# Designing an antibody Fv against a DUF465 domain-containing protein

A lone phenylalanine sits among the glutamates, lysines and leucines of a mostly helical site on this DUF465 domain-containing protein from Adhaeribacter. The binder is an antibody Fv. All structures here are modeled, and every statement about binding is a prediction drawn from those models rather than a measurement.

Target: MDKHAKLKELREHLAAFEEETQENNREVAAICQRMLDGKVYGDEANVISQKNSRLKSLEELKIKKRREIKEVESSLQQPLFKS

Starting design: VH: EVQLVQSGAEVKKPGESLKISCKGSGYGFTAYWIGWVRQMPGKGLEWMGIIYPYEGDTRYSPSFQGQVTISADKSISTAYLQWSSLKASDTAMYYCARAALFSPDLALRIWGQGTMVTVSS VL: DIQMTQSPSTLSASVGDRVTITCRASQSIGYSLAWYQQRPGKAPKLLIYKAIFLYSGVPSRFSGSGSGTEFTLTISSLQPDDFATYYCQHTNANSLPLTFGQGTKVEIK

In silico complex, binder last:
């Protein structure tokens, strides 16, 4: 696979992880607002706990993806003067 | 803009092969699961299976396992649904849809326009 | 396999009515439930995901509730564009297949 095509793919995956992170945070905010409004619908504490665990997993995946991106970027910056 | 564009309608005879396509654009194609859904005329929605194009991981409903092949070509951002030998009972609308990123929740968020497949003798 | 049963199968309603559709799972699915709308001749579209969250661009008159085995889609004030068929689906990737309910057709009274 072309290194530029690989880099584009990795960056697209990272962008998708960031989008999922933002969605998770909006969902937590929505649940918290319902609790502040006194609109308790069930096991909100358990749902928030699951979303915090999901956030941790997403952060780990983003770190891994950033490392993969850096590795490909470094290989593109190898010396141009090899003969 | 995120889009899934499916191949055009097909009129086929029993026993013929067929491969229909679903092209994704406006997003990182390999980052999301793609699902296939059948809708027989006048009937409800049936989940057929999903594929994760990054790795080619493919999962089928038991009702469709061995009946169809789900595949993807990530170089052209395209998923496929394929029959080796069509039956009249395969007459239906077929939708592809983008699900969530590797999430344990695979709700179908972005849908293609559908491909009508008519199989008649 | 997890069976999804919707009720009612058909309902008649007028513009402005409050409409409630129920979906029952044969075993607990937690919050892993989606609701879809399909207008005649159109592809389905997502309304609600993870049982309670409104999908982007969906009008606020739509809401979802429930967890475990029983779920409800509510339309607070029915509009002309809401005459359609509605489907629930369980969506947990760890419990394949991801079956749909049989659908609920909302018709003009």
């Amino acid at each position: 696979m072309d290194k530029h095509a690989k880099l584009k793919e990795l960056r697209e995956h990272l962008a998708a992880f960031e989008e999922e992170t933002q969605e998770n945070n909006r969902e937590v905010a929505a649940i918290c607002q319902r609790m502040l409004d006194g609109k308790v619908y069930g096991d909100e504490a358990n749902v928030i706990s699951q979303k915090n665990s999901r956030l941790k997993s997403l952060e780990e995946l983003k770190i891994k993806k950033r490392r993969e991106i850096k590795e490909v970027e470094s290989s593109l910056q190898q010396p141009l003067f090899k003969s | 803009e995120v889009q899934l564009v499916q191949s055009g309608a097909e009129v086929k005879k029993p026993g013929e092969s067929l491969k229909i396509s679903c092209k994704g654009s406006g997003y990182g194609f390999t980052a999301y699961w793609i699902g296939w859904v059948r809708q027989m005329p006048g009937k409800g929605l049936e989940w057929m299976g999903i594929i994760y194009p990054y790795e080619g991981d493919t999962r089928y409903s038991p009702s469709f396992q061995g009946q169809v092949t789900i595949s993807a070509d990530k170089s052209i951002s395209t998923a496929y649904l394929q029959w080796s030998s069509l039956k009249a009972s395969d007459t239906a609308m077929y939708y592809c849809a983008r699900a969530a990123l590797f999430s344990p929740d695979l709700a179908l968020r972005i849908w293609g326009q559908g491909t009508m497949v008519t199989v008649s003798s | 396999d997890i069976q999804m049963t919707q009720s009612p199968s058909t309902l008649s309603a007028s513009v402005g009515d409050r409409v409630t559709i129920t979906c029952r799972a044969s075993q607990s699915i937690g919050y892993s439930l989606a609701w879809y709308q399909q207008r005649p001749g159109k592809a389905p579209k997502l309304l609600i995901y993870k049982a309670i969250f409104l999908y982007s661009g969906v009008p606020s008159r739509f809401s979802g509730s429930g967890s475990g085995t029983e779920f409800t889609l509510t339309i607070s004030s029915l509009q002309p564009d809401d005459f359609a068929t509605y489907y629930c689906q369980h969506t947990n990737a760890n419990s394949l297949p991801l079956t749909f309910g049989q659908g609920t057709k909302v018709e003009i009274k």

Numbering runs sequentially along each chain rather than following an antibody scheme. Binder residues are marked heavy-chain or light-chain; all others belong to the target. Each variant is built on and compared with the baseline, the best design so far.

## 1. Heavy-chain R109Y and light-chain Y49T

Heavy-chain Arg109 forms a salt bridge with Glu23, while light-chain Tyr49 packs against Glu23 and Glu27 and hydrogen-bonds to Glu27. What happens when both are replaced?

Predicted binding is about the same, and the baseline stays. The new tyrosine makes no lasting contact, and the threonine only grazes Glu27. Added packing, of heavy-chain Phe102 on Arg54 and light-chain Lys50 on Glu27, may compensate.

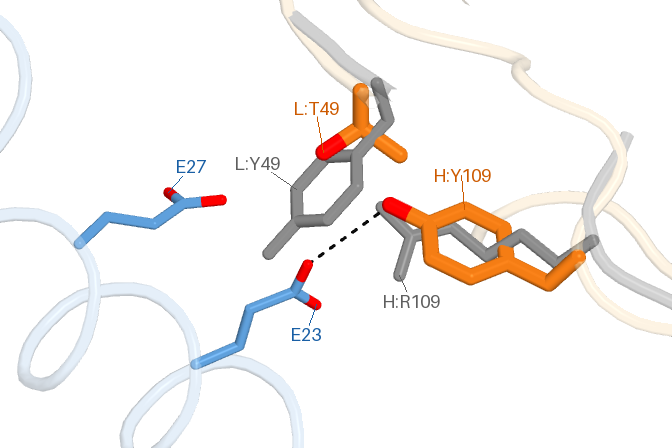
Light-chain Y49T and heavy-chain R109Y beside Glu23 and Glu27, with old side chains gray, new ones orange and target residues blue. Throughout, dashed lines are the polar contacts of just the one model drawn; some don't hold up in repeat predictions, and the text doesn't count them.

## 2. Heavy-chain Y52F and Y54W

In CDR-H2, heavy-chain Tyr52 brushes His13, and heavy-chain Tyr54 packs against Glu9 and His13. How do different aromatic rings fare?

Predicted binding is much weaker, with no reliable pose. Tryptophan may be too bulky here, or the lost hydroxyls may matter; the pair cannot separate these explanations.

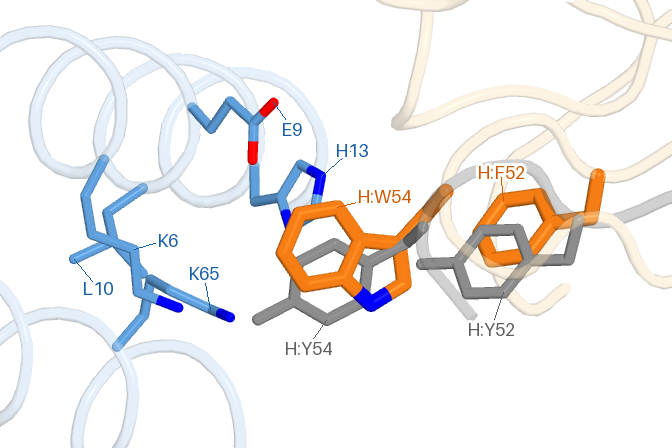
Heavy-chain Y52F and Y54W near Lys6, Glu9, Leu10, His13 and Lys65.

## 3. Heavy-chain Y52F and F102W

Heavy-chain Phe102, in CDR-H3, rests on Phe17, Leu58 and Leu61. What does tryptophan do there, combined with Y52F at the edge of His13?

The variant is predicted to weaken binding. The tryptophan keeps both leucines and reaches Arg54 and Ser57 but leaves Phe17, while heavy-chain Phe52 has no stable contact. The smaller ring may fit this hydrophobic patch better, though Y52F could share the cost.

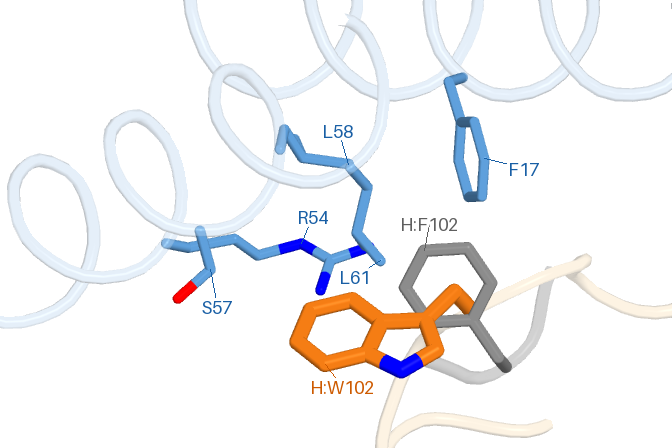
Heavy-chain F102W among Phe17, Arg54, Ser57, Leu58 and Leu61.

## 4. Heavy-chain T30Y and A31P

In CDR-H1, heavy-chain Thr30 hydrogen-bonds to Glu9 and His13, and heavy-chain Ala31 packs against His13. What follows from introducing tyrosine and proline?

Predicted binding falls sharply, and the model cannot place the antibody confidently. A large ring and a constrained backbone could each disturb a loop lying this close to the helix.

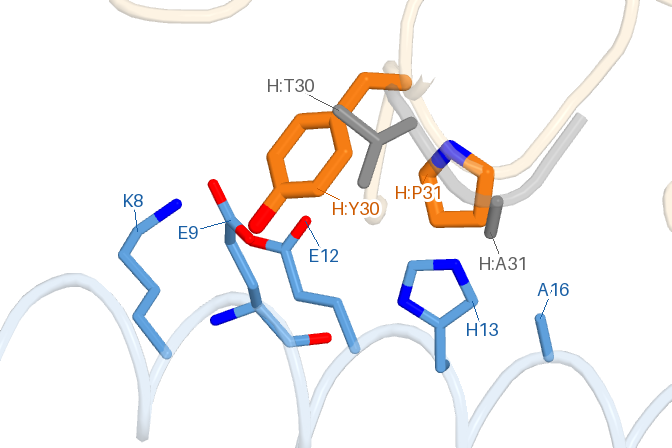
Heavy-chain T30Y and A31P near Glu9, Glu12, His13 and Ala16.

## 5. Heavy-chain T30V and Y32A

Heavy-chain Tyr32 packs against Ala16 and hydrogen-bonds to Glu19. What if it becomes alanine while heavy-chain Thr30, the partner of Glu9 and His13, becomes valine?

This pair is predicted to weaken binding greatly and yields no trustworthy pose. Both mutations remove hydroxyls, suggesting that polar contacts help position CDR-H1.

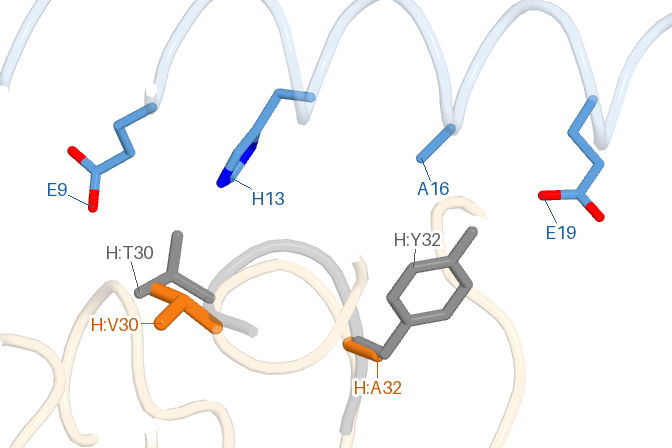
Heavy-chain T30V and Y32A, laid onto the earlier design's pose, beside Glu9, His13, Ala16 and Glu19.

## 6. Heavy-chain E55N and A100P

Neither heavy-chain Glu55 nor heavy-chain Ala100 holds a steady target contact. What do asparagine and proline change?

Predicted binding is stronger, and this variant becomes the baseline. The proline packs against Glu20, while the asparagine remains out of contact. Heavy-chain Arg98 gains a salt bridge with Glu19, heavy-chain Tyr52 hydrogen-bonds to His13, and heavy-chain Thr30 trades Glu9 for Glu12. Proline may stiffen CDR-H3, and losing a negative charge may help near an acidic helix; neither mutation is tested alone.

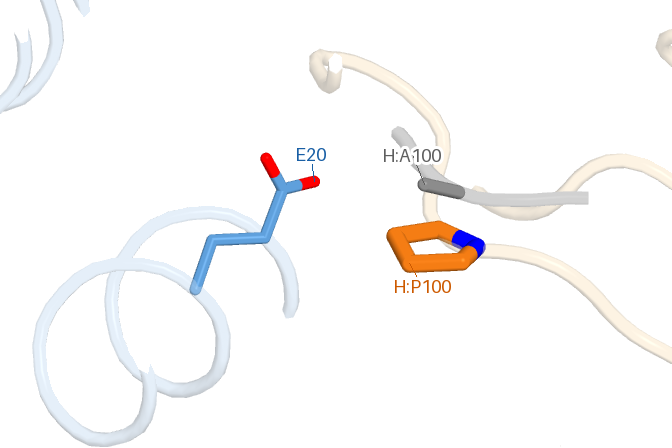
Heavy-chain A100P beside Glu20.

## 7. Heavy-chain A31S and light-chain F53Y

Heavy-chain Ala31 touches His13, and light-chain Phe53, in CDR-L2, lies against Glu27, Ala30, Ile31 and Lys51. What does adding a hydroxyl to each do?

Predicted binding is far weaker. The serine still touches His13, but the tyrosine loses Lys51. Elsewhere, heavy-chain hydrogen bonds to Glu12 and His13 disappear, as does the salt bridge from heavy-chain Lys74 to Glu9. Small additions may shift the whole fit.

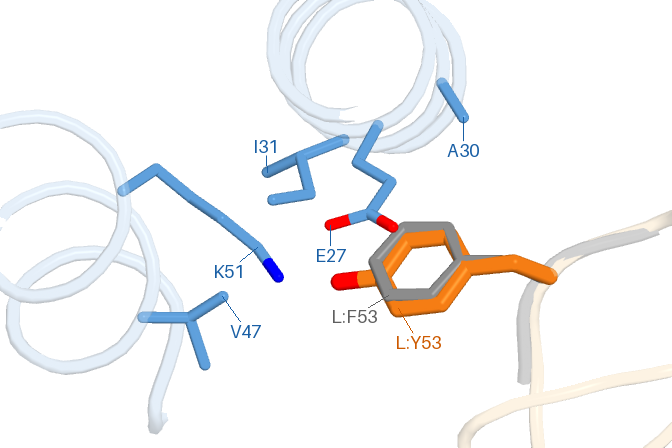
Light-chain F53Y near Glu27, Ala30, Ile31, Val47 and Lys51.

## 8. Light-chain Y49R

The framework residue light-chain Tyr49 lies against Glu23 and Glu27. How does arginine compare?

This single mutation is predicted to weaken binding greatly. Arginine forms salt bridges with both glutamates, but heavy-chain Pro100 leaves Glu20 and the hydrogen bonds around His13 rearrange. Since threonine was tolerated in variant 1, the trouble may be arginine's length or charge beside light-chain Lys50, more than the missing ring.

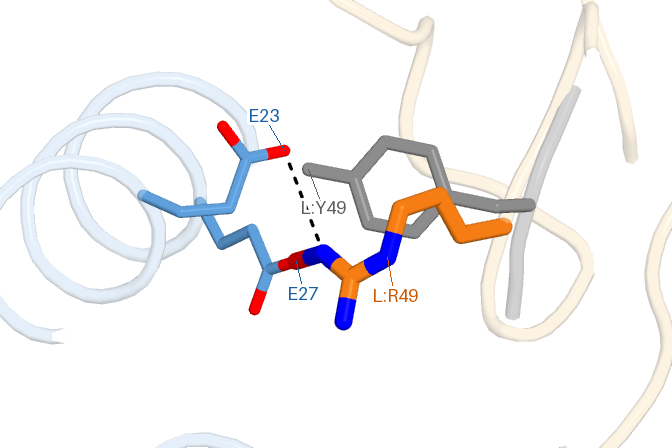
Light-chain Y49R beside Glu23 and Glu27.

## 9. Light-chain K50D and F53Y

Light-chain Lys50 pairs with Glu27 but sits near the like charges of Lys51 and Arg54. What if its charge is reversed while light-chain Phe53, over Ala30 and Ile31, becomes tyrosine?

Predicted binding is weaker. The aspartate pairs with Lys51 instead of Glu27, and the tyrosine keeps the old ring's contacts. Heavy-chain Phe102 loses Phe17, which may outweigh the relief from repulsion.

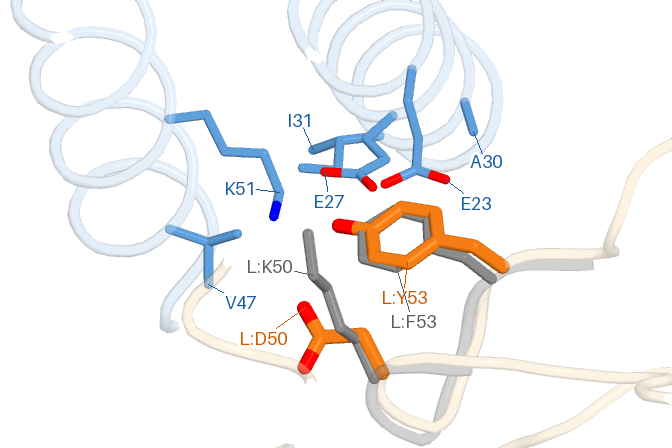
Light-chain K50D and F53Y near Glu23, Glu27, Ala30, Ile31 and Lys51.

## 10. Heavy-chain S103D

Heavy-chain Ser103 only skims Glu20 and Arg54. What does a negative charge do between them?

The mutation is predicted to strengthen binding and joins the baseline. The aspartate packs against Arg54, forms a salt bridge with it, and makes a backbone hydrogen bond to Glu20. These gains apparently outweigh repulsion from Glu20, Glu23 and Glu27.

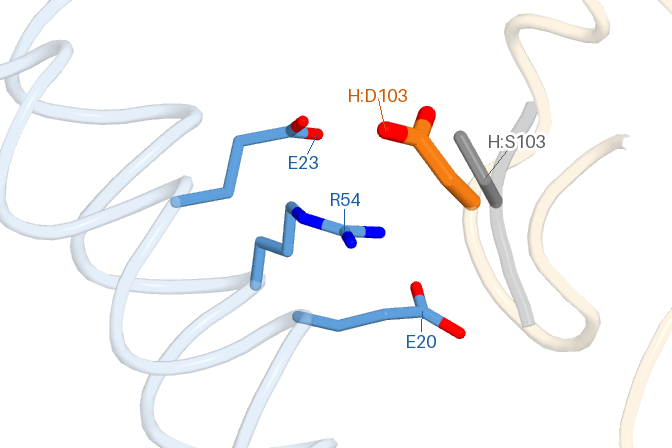
Heavy-chain S103D among Glu20, Glu23 and Arg54.

## 11. Heavy-chain G28A and light-chain Y31G

Heavy-chain Gly28 lies just at the edge of Glu12. Light-chain Tyr31, in CDR-L1, packs against Tyr41, Asp43 and Val47 and hydrogen-bonds to Asp43. What if one grows and the other shrinks?

Predicted binding drops steeply, leaving the pose uncertain. Losing the tyrosine probably releases the target's loop, though the added methyl may also be poorly accommodated.

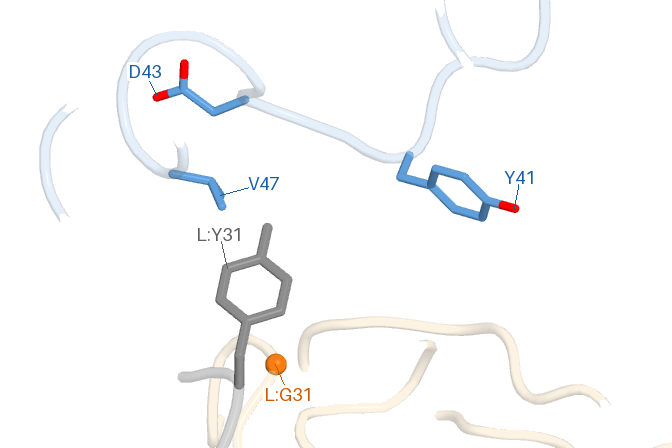
Light-chain Y31G near Tyr41, Asp43 and Val47.

## 12. Heavy-chain R98Q and light-chain Y49P

Heavy-chain Arg98 pairs with Glu19, and light-chain Tyr49 contacts Glu23 and Glu27. How do glutamine and proline perform?

Together they are predicted to weaken binding severely. Neither maintains a target contact, and the hydrogen bonds from heavy-chain Tyr32 to Glu19 and heavy-chain Asp103 to Glu20 vanish. The lost charge, a framework distorted by proline, or both could be responsible.

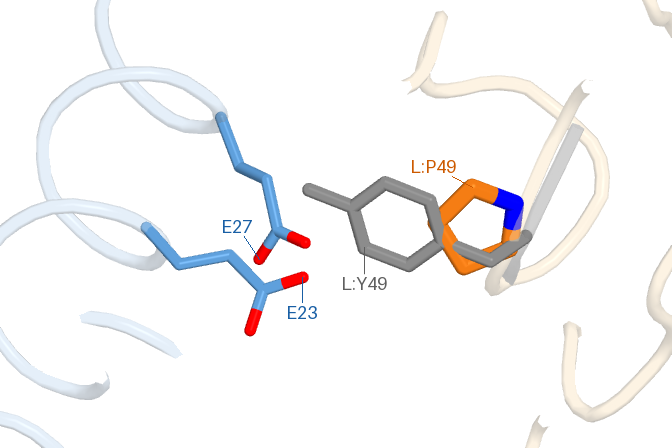
Light-chain Y49P beside Glu23 and Glu27.

## 13. Light-chain F53R

Light-chain Phe53 covers Ala30 and Ile31 between Glu27 and Lys51. What happens with arginine in this mixed setting?

Predicted binding is much weaker, and no dependable pose emerges. Arginine could in principle pair with Glu27, but it probably covers the nonpolar surface poorly and brings positive charge toward Lys51.

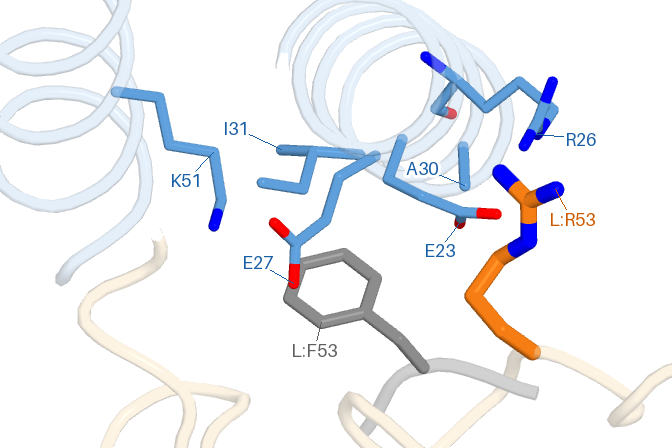
Light-chain F53R near Arg26, Glu27, Ala30, Ile31 and Lys51.

## 14. Heavy-chain A31Q and light-chain I52F

Heavy-chain Ala31 packs against His13, and light-chain Ile52 against Tyr41. What is the effect of enlarging both?

The variant is predicted to weaken binding greatly, and its placement is unresolved. Crowding at either site is plausible. Serine and proline at heavy-chain position 31 also accompanied large predicted losses, though always with another mutation.

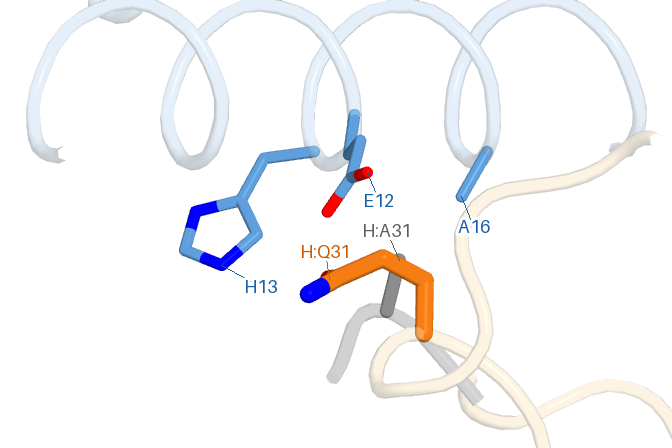
Heavy-chain A31Q near Glu12, His13 and Ala16.

## 15. Heavy-chain G28Y

Heavy-chain Gly28 makes only glancing contact with Glu12. What does a tyrosine do here?

Predicted binding is far weaker, with no convincing pose. The loop may need glycine's backbone freedom or small size, which would also fit the G28A result.

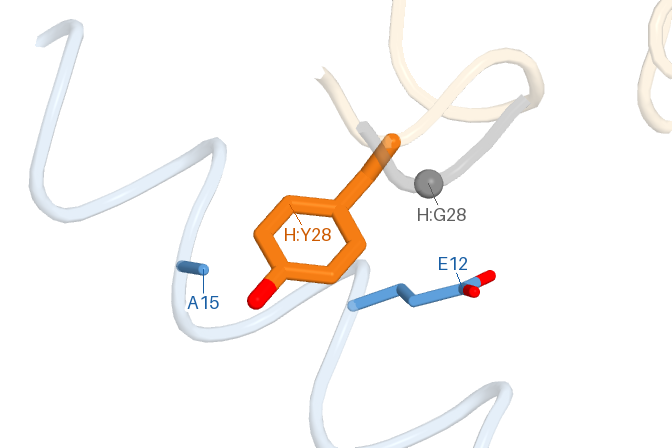
Heavy-chain G28Y near Glu12 and Ala15.

## 16. Heavy-chain Y32G

Heavy-chain Tyr32 spans Ala16 and Glu19. What happens when its side chain alone is removed?

Predicted binding weakens sharply. Glycine holds neither contact, heavy-chain Thr30 moves from His13 to Glu12, and heavy-chain Asp103 loses its bond to Glu20. The tyrosine appears to anchor this region, consistent with variant 5.

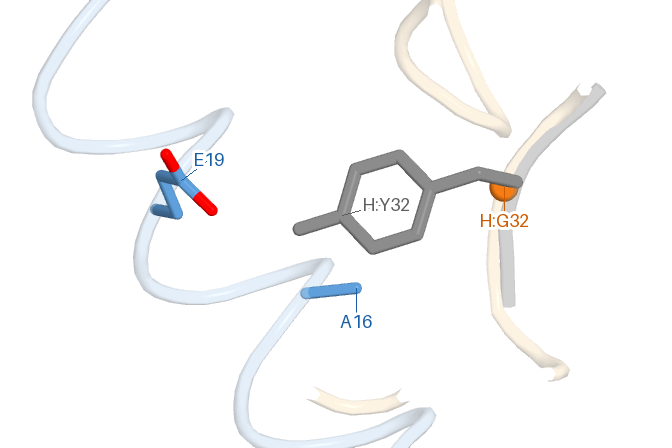
Heavy-chain Y32G beside Ala16 and Glu19.

## 17. Heavy-chain Y27H and L101K

Heavy-chain Tyr27 grazes Glu12, while heavy-chain Leu101 packs against Phe17 and makes a backbone hydrogen bond to Glu20. How do histidine and lysine compare?

The pair is predicted to weaken binding. The lysine keeps the backbone bond but loses Phe17, the histidine has no steady contact, and heavy-chain Phe102 leaves Ser57 and Leu58. Disrupted hydrophobic packing is a likely cause, although Y27H may contribute.

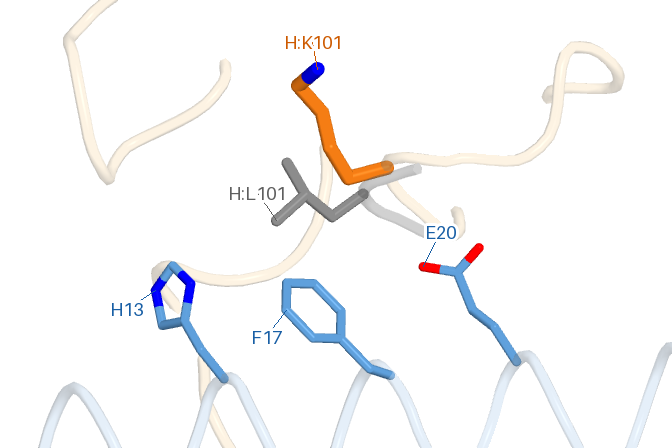
Heavy-chain L101K near His13, Phe17 and Glu20.

## 18. Light-chain N92D and A93R

In CDR-L3, light-chain Asn92 and Ala93 have no persistent target contacts. What do opposite charges do here?

Predicted binding is stronger, making this variant the baseline. Neither new residue steadily touches the target. Heavy-chain Thr30 switches from His13 to Glu12, heavy-chain Ala31 adds packing on Glu12, and heavy-chain Tyr52 bonds to His13. These distant shifts do not clearly explain the gain.

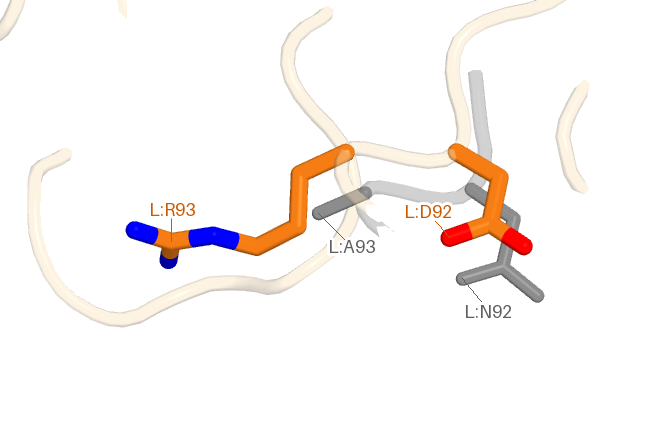
Light-chain N92D and A93R, with no target residue close enough to be drawn.

## What this target wants from a binder

Variant 18 is the best overall, carrying heavy-chain E55N, A100P and S103D with light-chain N92D and A93R. Its modeled interface is confident, and its predicted binding is far stronger than the starting design's.

Final design: VH: EVQLVQSGAEVKKPGESLKISCKGSGYGFTAYWIGWVRQMPGKGLEWMGIIYPYNGDTRYSPSFQGQVTISADKSISTAYLQWSSLKASDTAMYYCARAPLFDPDLALRIWGQGTMVTVSS VL: DIQMTQSPSTLSASVGDRVTITCRASQSIGYSLAWYQQRPGKAPKLLIYKAIFLYSGVPSRFSGSGSGTEFTLTISSLQPDDFATYYCQHTDRNSLPLTFGQGTKVEIK

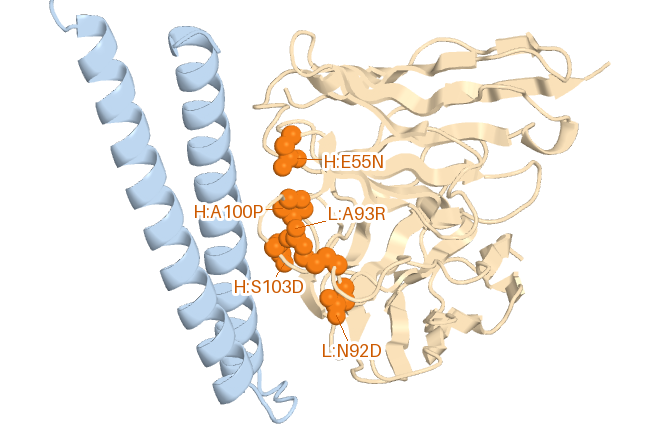
The final complex, with the target pale blue, the binder pale orange and side chains that differ from the start as orange spheres.

The predictions favor hydrophobic heavy-chain Leu101 and Phe102 on the patch formed by Phe17, Leu58 and Leu61, flanked by heavy-chain Pro100 against Glu20 and an acidic heavy-chain Asp103 against Arg54. Along the Glu9–Glu19 stretch, they favor small heavy-chain Gly28 and Ala31, hydroxyl-bearing heavy-chain Thr30, Tyr32, Tyr52 and Tyr54, and a basic heavy-chain Arg98. On the light-chain side, they favor Phe53 over Ala30 and Ile31, Lys50 beside Glu27, and Tyr31 on the target's loop.

Single mutations give the firmest evidence: the predictions favor heavy-chain S103D and disfavor bulk at heavy-chain position 28, removal of heavy-chain Tyr32, and arginine at light-chain positions 49 or 53. The other preferences rest on paired mutations. Throughout, a new salt bridge appears worthwhile only when the surrounding packing survives.